# A minibinder on a helical face of ribosomal protein uL18

The binder covers a mostly helical surface of large ribosomal subunit protein uL18, from candidate-phylum bacteria. One target helix offers exposed nonpolar side chains mixed with glutamines, with a lysine toward its end. The loop before it and part of another helix complete the site.

Target sequence: MSISDKQRLRTARARRTRARMHGTAACPRLSVFRSAKHFSAQLIDDDAGRTLAAVSDKGIQAESPTAAAQQLGVLMASQAKNIKVDCVVFDRGAYAYHGRVKAFADGARSGGLIF

Starting minibinder, 63 residues: QISISQLDPKVFKGTSPITTAFAYLAIQTPKNDPDYKEYLENIKKRESPERFEKILKYVEENQ

Predicted complex (target, then binder):
């Protein structure tokens, strides 16, 4: 298998992953971003190319980054309710489902988001 | 408007982080809104009756 074949396979996999994660106005994509220091999330309508709501852990004082992410999940669910959204497509990107990502998802589900 | 960081830590010491978020939302929500009751029920199921009563008093004082 050549180097160009390996690149082609990686590109095809990436395209399939992005195609599977698609949000609409009725069921937006809940996309998360994690850095060493911060966690944030957006509700995205991919048909309209618009962010419908966004939350960030900046200014949140919690006992740990995981605690802050859990609170943020509840707050995201409240934002979704304000725009009459209860279902989402959860897009964790390349992040593993544990730590802050799992805590955020637990909080979001506790707040009533379905995914 | 109060931020979640400004909640009194003496009231929320030892509570679930989810409880703190629901209390913050309850403070922002009128009592006649169905969401208010929902937020309080979410706290009640996660906290002892004593802690729930303390949080409820705090929520009502900060509306």
């Amino acid at each position: 298998m050549s180097i160009s074949d390996k690149q082609r396979l990686r590109t095809a996999r990436a395209r399939r992953t992005r195609a599977r994660m698609h949000g609409t106005a009725a069921c937006p994509r809940l996309s998360v971003f994690r850095s060493a220091k911060h966690f944030s999330a957006q509700l995205i309508d991919d048909d309209a190319g618009r962010t419908l709501a966004a939350v960030s852990d900046k200014g949140i004082q919690a006992e740990s980054p995981t605690a802050a992410a859990q609170q943020l999940g509840v707050l995201m669910a409240s934002q979704a309710k304000n725009i009459k959204v209860d279902c989402v497509v959860f897009d964790r990107g390349a992040y593993a489902y544990h730590g802050r990502v799992k805590a955020f998802a637990d909080g979001a589900r506790s707040g009533g988001l379905i995914f | 408007q109060i931020s979640i960081s400004q909640l009194d830590p003496k009231v929320f010491k030892g509570t679930s982080p989810i409880t703190t978020a629901f209390a913050y939302l309850a403070i922002q929500t009128p009592k006649n809104d169905p969401d208010y009751k929902e937020y309080l029920e979410n706290i009640k199921k996660r906290e002892s009756p004593e802690r729930f009563e303390k949080i409820l008093k705090y929520v009502e004082e900060n509306q």

All structures and effects on binding described here come from calculation, not experiment. Each step is compared with the parent sequence, meaning the best design up to that point.

## The binder's N-terminal loop

Step 1 changes binder Ser5 to Met, and computed binding goes down sharply. Ser5 hydrogen-bonds to the backbone of target Gly59 and Gln61 and rests against Gln61. The variant has no reliable docked structure, but a methionine side chain cannot replace a hydroxyl's hydrogen bonds, which may explain the loss.

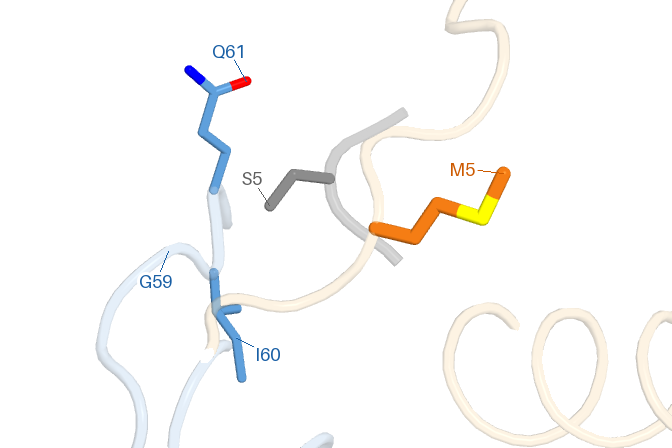
Ser5 to Met, overlaid on the parent pose near target Gly59, Ile60 and Gln61, with the old side chain gray, the new one orange and target residues blue. Dashes in these pictures mark polar contacts in a single prediction; some don't hold up in repeat predictions, and the text doesn't count them.

Step 2 combines Ile4 to Met, Thr20 to Arg and Asp33 to Ser, and is predicted to be very damaging. In the parent sequence, Ile4 lies against target Ile60 and Gln71, Thr20 only grazes Gln71, and Asp33 has no lasting contact. The variant cannot be placed with confidence, and no single substitution can be blamed.

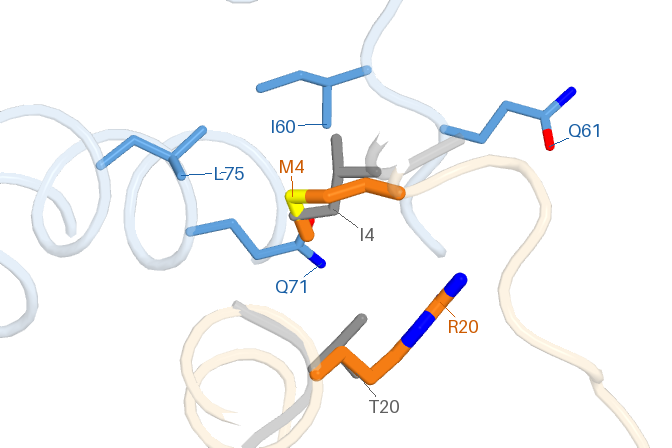
Ile4 to Met and Thr20 to Arg, near target Ile60, Gln61, Gln71 and Leu75.

## The binder's helices and the neighboring loop

In step 3, Ile18 to His, Phe22 to His and Asp35 to Glu together underperform badly in silico. Ile18 covers target Gln70, Val74 and Ser110, Phe22 covers Val74 and Gly111, and Asp35 forms a salt bridge with Lys81. No dependable binding mode emerges. Polar histidines may suit the surface around Val74 poorly, though the longer acid could also contribute.

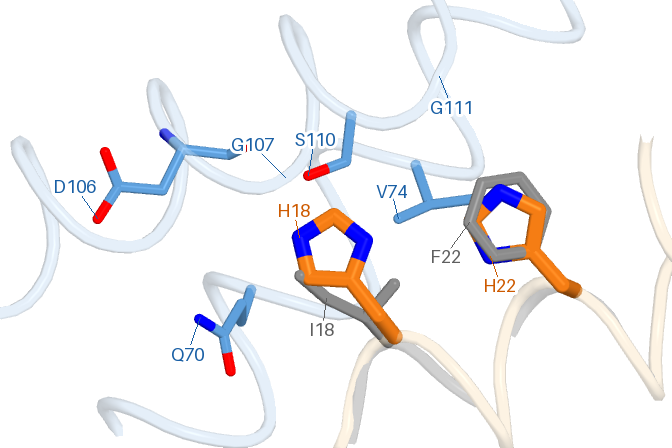
Ile18 to His and Phe22 to His, overlaid on the parent pose near target Gln70, Val74, Ser110 and Gly111.

Step 4 makes Leu25 to Trp, Tyr39 to Gln and Arg46 to Asn, which is computed to be strongly unfavorable. Leu25 sits against target Leu75 and Ser78, Tyr39 brushes Ser78, and Arg46 hydrogen-bonds to Ser110. Tryptophan might crowd the helix and asparagine might fall short of Ser110, but the variant's placement is too uncertain to check either idea.

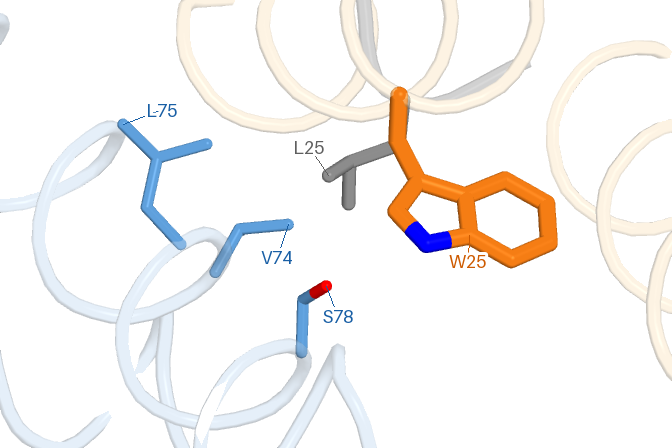
Leu25 to Trp, overlaid on the parent pose near target Val74, Leu75 and Ser78.

With Ile4 to Leu, Pro17 to Ala and Ala21 to Ser in step 5, computed binding falls steeply. The original residues all touch target Gln71, with Ile4 also reaching Ile60, Pro17 reaching Ala67 and Ala21 reaching Val74. The variant docks unconvincingly, perhaps because modest changes in shape and polarity add up around the same glutamine.

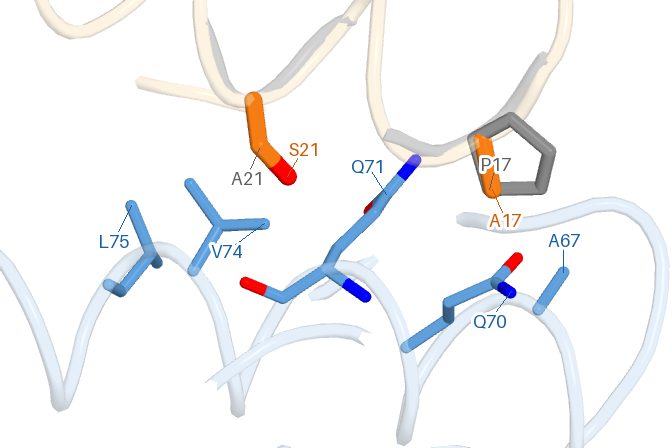
Pro17 to Ala and Ala21 to Ser, overlaid on the parent pose near target Ala67, Gln71 and Val74.

Step 6, Ile4 to Gln alone, is predicted to be highly damaging. An amide replaces the hydrocarbon that lies on target Ile60 and Gln71, and no trustworthy complex results. This suggests that the position needs a nonpolar side chain.

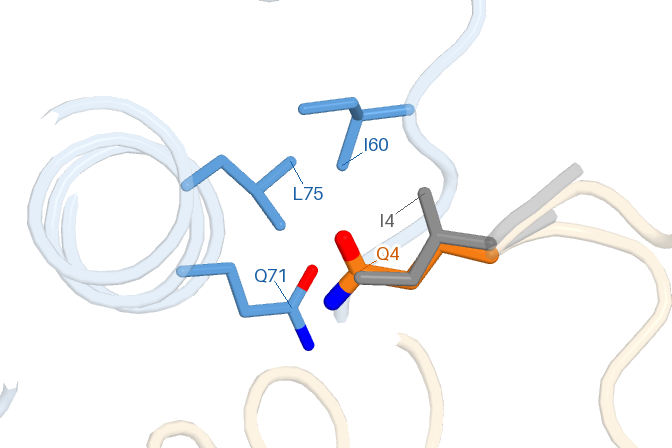
Ile4 to Gln, overlaid on the parent pose near target Ile60, Gln71 and Leu75.

Step 7 changes Phe22 to Asn, and computed binding drops a long way. The ring lies over target Val74 and Gly111, where glycine's lack of a side chain lets a flat group approach the backbone. Small, polar asparagine probably cannot cover that area, and the variant has no well-defined pose.

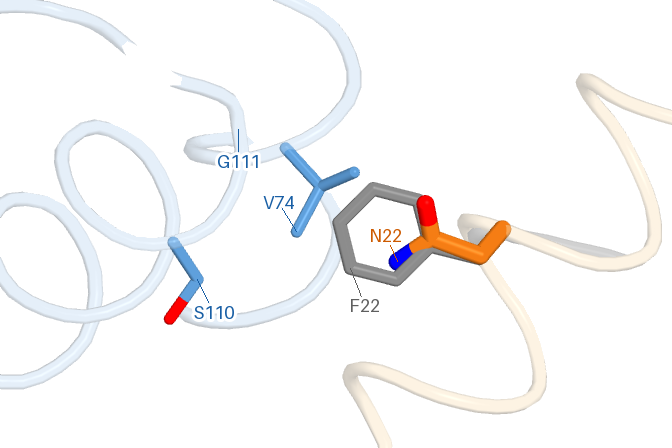
Phe22 to Asn, overlaid on the parent pose near target Val74, Ser110 and Gly111.

Pro17 to Arg, in step 8, is computed to be very unfavorable. Proline fits compactly against target Ala67 and Gln71, and its rigid ring often suits the start of a helix. A long, charged side chain may disturb both roles, although its contacts cannot be reliably assigned. The starting design remains the parent sequence.

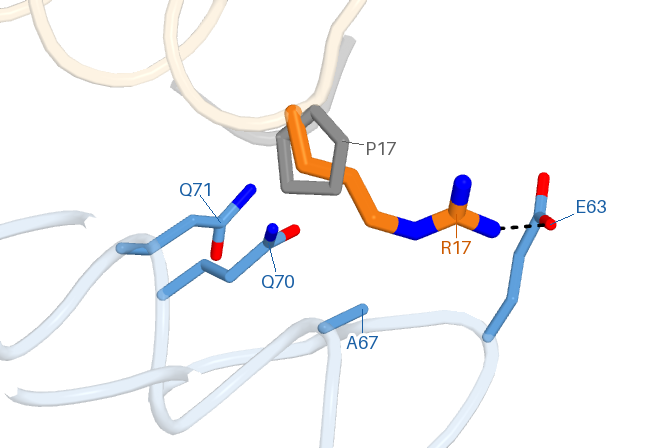
Pro17 to Arg, near target Glu63, Ala67, Gln70 and Gln71.

## The binder's loop beside target Ile60

Step 9 brings Ile4 to Phe, Thr20 to Tyr and Lys45 to Arg, and outperforms the parent sequence in silico. Phe4 keeps the contacts with target Ile60 and Gln71 and extends to Leu75. Tyr20 only skims Gln71, as threonine does, and position 45 stays out of steady contact. Elsewhere, the backbone of binder Pro17 gains a hydrogen bond to Gln71, while Ser5 loses its bond to the Gln61 backbone.

A ring spanning the target's isoleucine and leucine is a plausible source of the gain, but this step does not isolate it. All three substitutions are carried forward.

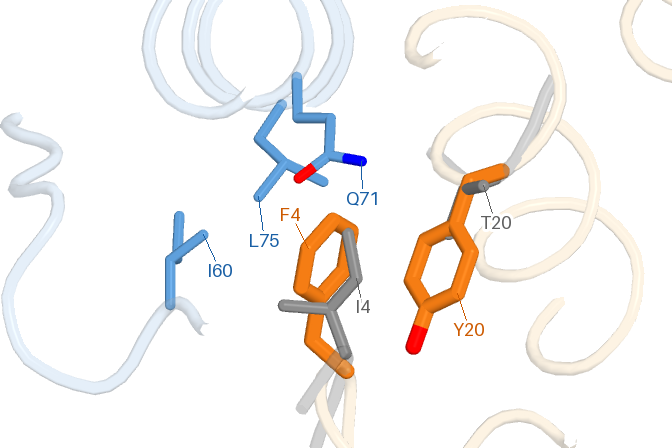
Ile4 to Phe and Thr20 to Tyr, near target Ile60, Gln71 and Leu75.

Step 10 changes Ser3 to Leu, and computed binding goes up. Neither residue makes a persistent contact with the target, so the contacts do not explain the gain. Leu3 joins the parent sequence.

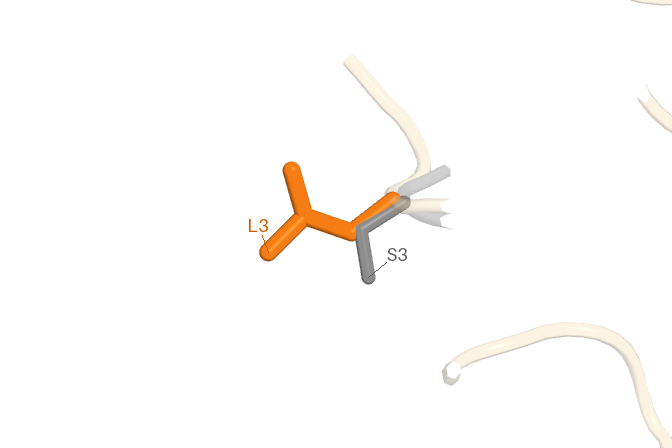
Ser3 to Leu, with no target residue near enough to draw.

Step 11, Phe4 to Ile, is predicted to be severely damaging. It removes the ring lying across target Ile60, Gln71 and Leu75, and the binder no longer docks convincingly. Because Leu3, Tyr20 and Arg45 are all still present, this reversal shows that Phe4 itself matters to the prediction in this background.

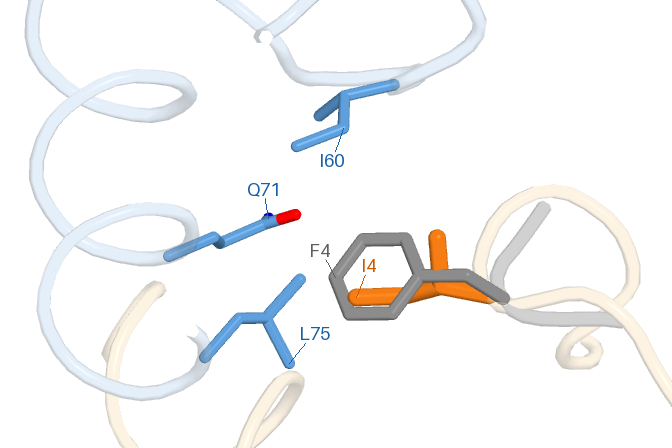
Phe4 to Ile, near target Ile60, Gln71 and Leu75.

## Outside the binder's contact face

In step 12, Thr15 to Val underperforms by a wide margin in silico. Neither side chain steadily touches the target, yet the hydrogen bond from the Pro17 backbone to target Gln71 disappears. Valine resembles threonine in shape but lacks the hydroxyl, which might help organize the loop leading into the binder's first helix.

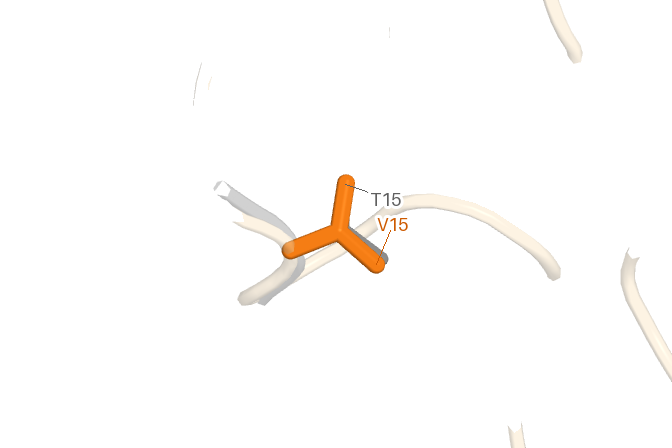
Thr15 to Val, with no target residue close enough to show.

Step 13 makes Lys57 to Arg, and is computed to be strongly unfavorable. This position in the binder's third helix has no stable target contact before or after, and its charge is unchanged. The Pro17 bond to target Gln71 is again lost, but nothing in the local contacts says why.

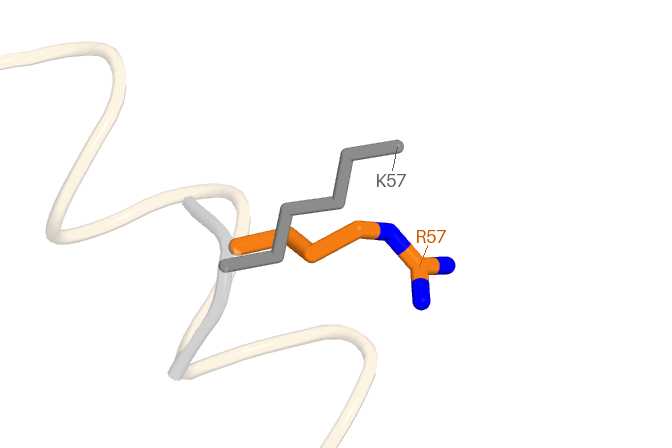
Lys57 to Arg, with no target residue within drawing range.

Step 14 combines Thr19 to Ser, Asp33 to Ser and Lys57 to Arg, and computed binding goes far down. None of these positions engages the target steadily in either design, and the Pro17 hydrogen bond is missing once more. Arg57 alone produces a large loss, so little can be concluded about the serines.

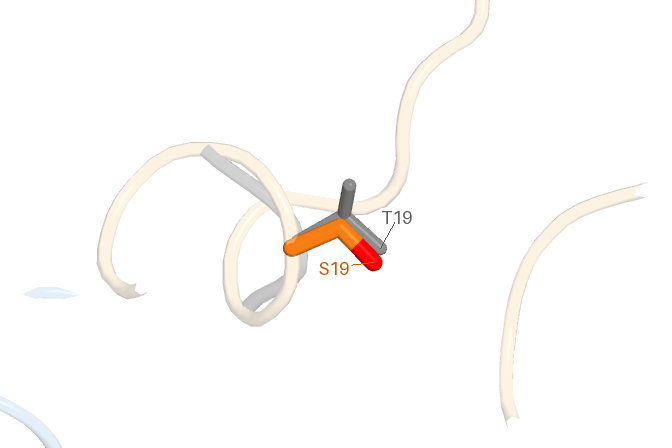
Thr19 to Ser, with no target residue near enough to appear.

## The target patch of Ile60, Gln71 and Leu75

Phe4 to Met, in step 15, is predicted to be very damaging. Methionine keeps contact with target Gln71 but gives up Ile60 and Leu75, and the Pro17 hydrogen bond goes too. Being nonpolar is apparently not enough, as a thin, flexible chain covers less of this patch than a ring does.

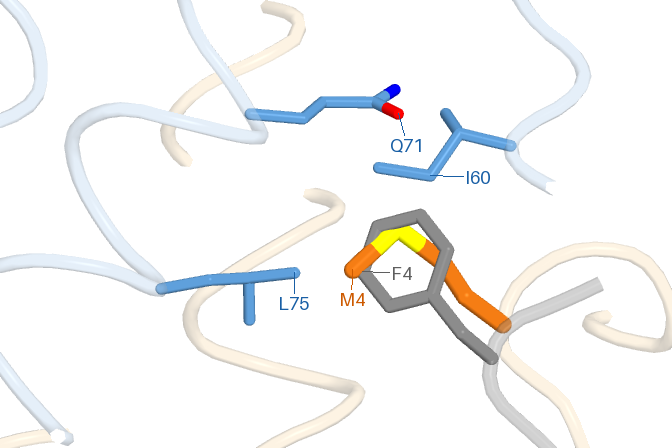
Phe4 to Met, near target Ile60, Gln71 and Leu75.

Step 16 makes Phe4 to Leu, Lys10 to Arg and Asn32 to Ser, and underperforms in silico, though less severely. Leu4 holds target Ile60 and Gln71 but misses Leu75, while positions 10 and 32 have no regular target contact in either form. Binder Pro17 gains contact with Gln70 and loses its hydrogen bond to Gln71. Leucine's shorter reach may be responsible, but the other substitutions cannot be excluded.

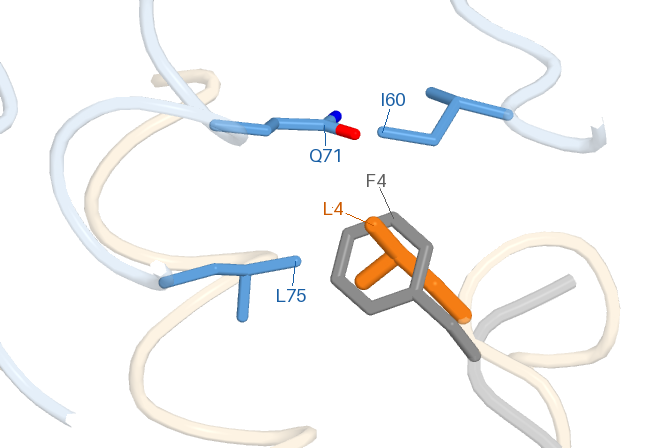
Phe4 to Leu, near target Ile60, Gln71 and Leu75.

In step 17, Phe4 to Tyr, Phe22 to Val and Asp35 to Glu send computed binding sharply down. Tyr4 preserves the ring's contacts and adds a hydrogen bond to target Gln71, and Glu35 keeps the salt bridge with Lys81. Val22, however, hardly reaches Val74, whereas Phe22 in the parent sequence covers Val74, Ser110 and Gly111. Binder Tyr24 also comes off target Leu75.

New contacts appear between binder Ile18 and target Gly107 and between Tyr20 and Gln71, and binder Asn42 hydrogen-bonds to the Ser110 backbone, but these do not rescue the variant. Losing the ring at position 22 is a likely cause, consistent with step 7, although the valine is not tested alone.

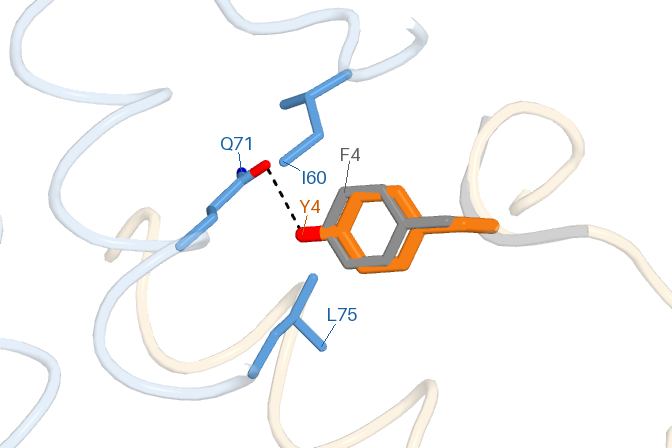
Phe4 to Tyr, near target Ile60, Gln71 and Leu75.

## The whole interface

The best design is the one from step 10, which far outperforms the start in silico. It carries Ser3 to Leu, Ile4 to Phe, Thr20 to Tyr and Lys45 to Arg, and its interface is predicted with confidence.

Final sequence: QILFSQLDPKVFKGTSPITYAFAYLAIQTPKNDPDYKEYLENIKRRESPERFEKILKYVEENQ

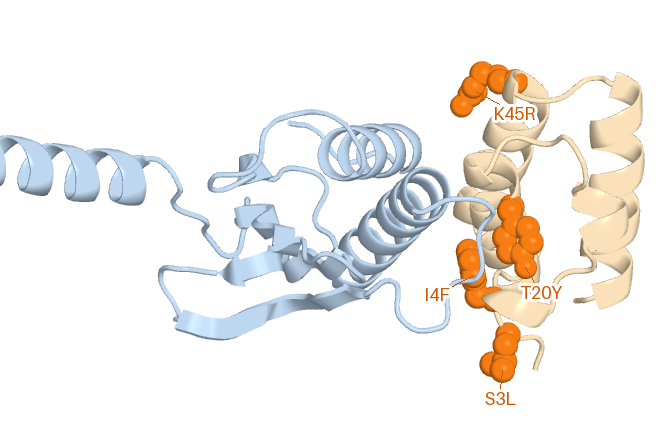
The final complex, with the target pale blue, the binder pale orange and side chains that differ from the start as orange spheres.

The predictions favor a binder with a closely fitted nonpolar face. At binder position 4 they favor phenylalanine, which spans target Ile60, Gln71 and Leu75, and at position 22 another phenylalanine, over Val74, Ser110 and Gly111. Compact Pro17 and Ala21 sit against the target helix, with Ile18, Tyr24 and Leu25 extending the cover. Binder Asp35 and Glu38 pair with target Lys81, and Arg46 hydrogen-bonds to Ser110, though none of these polar contacts is tested alone. Leu3 is also favored, for no evident structural reason.

The predictions argue against polar or smaller replacements for the rings, arginine at position 17 and, at least in the starting design, methionine in place of Ser5. They also call for care outside the contact face: Thr15 to Val and Lys57 to Arg look conservative, yet each greatly lowers computed binding and comes with loss of the Pro17 backbone hydrogen bond to target Gln71.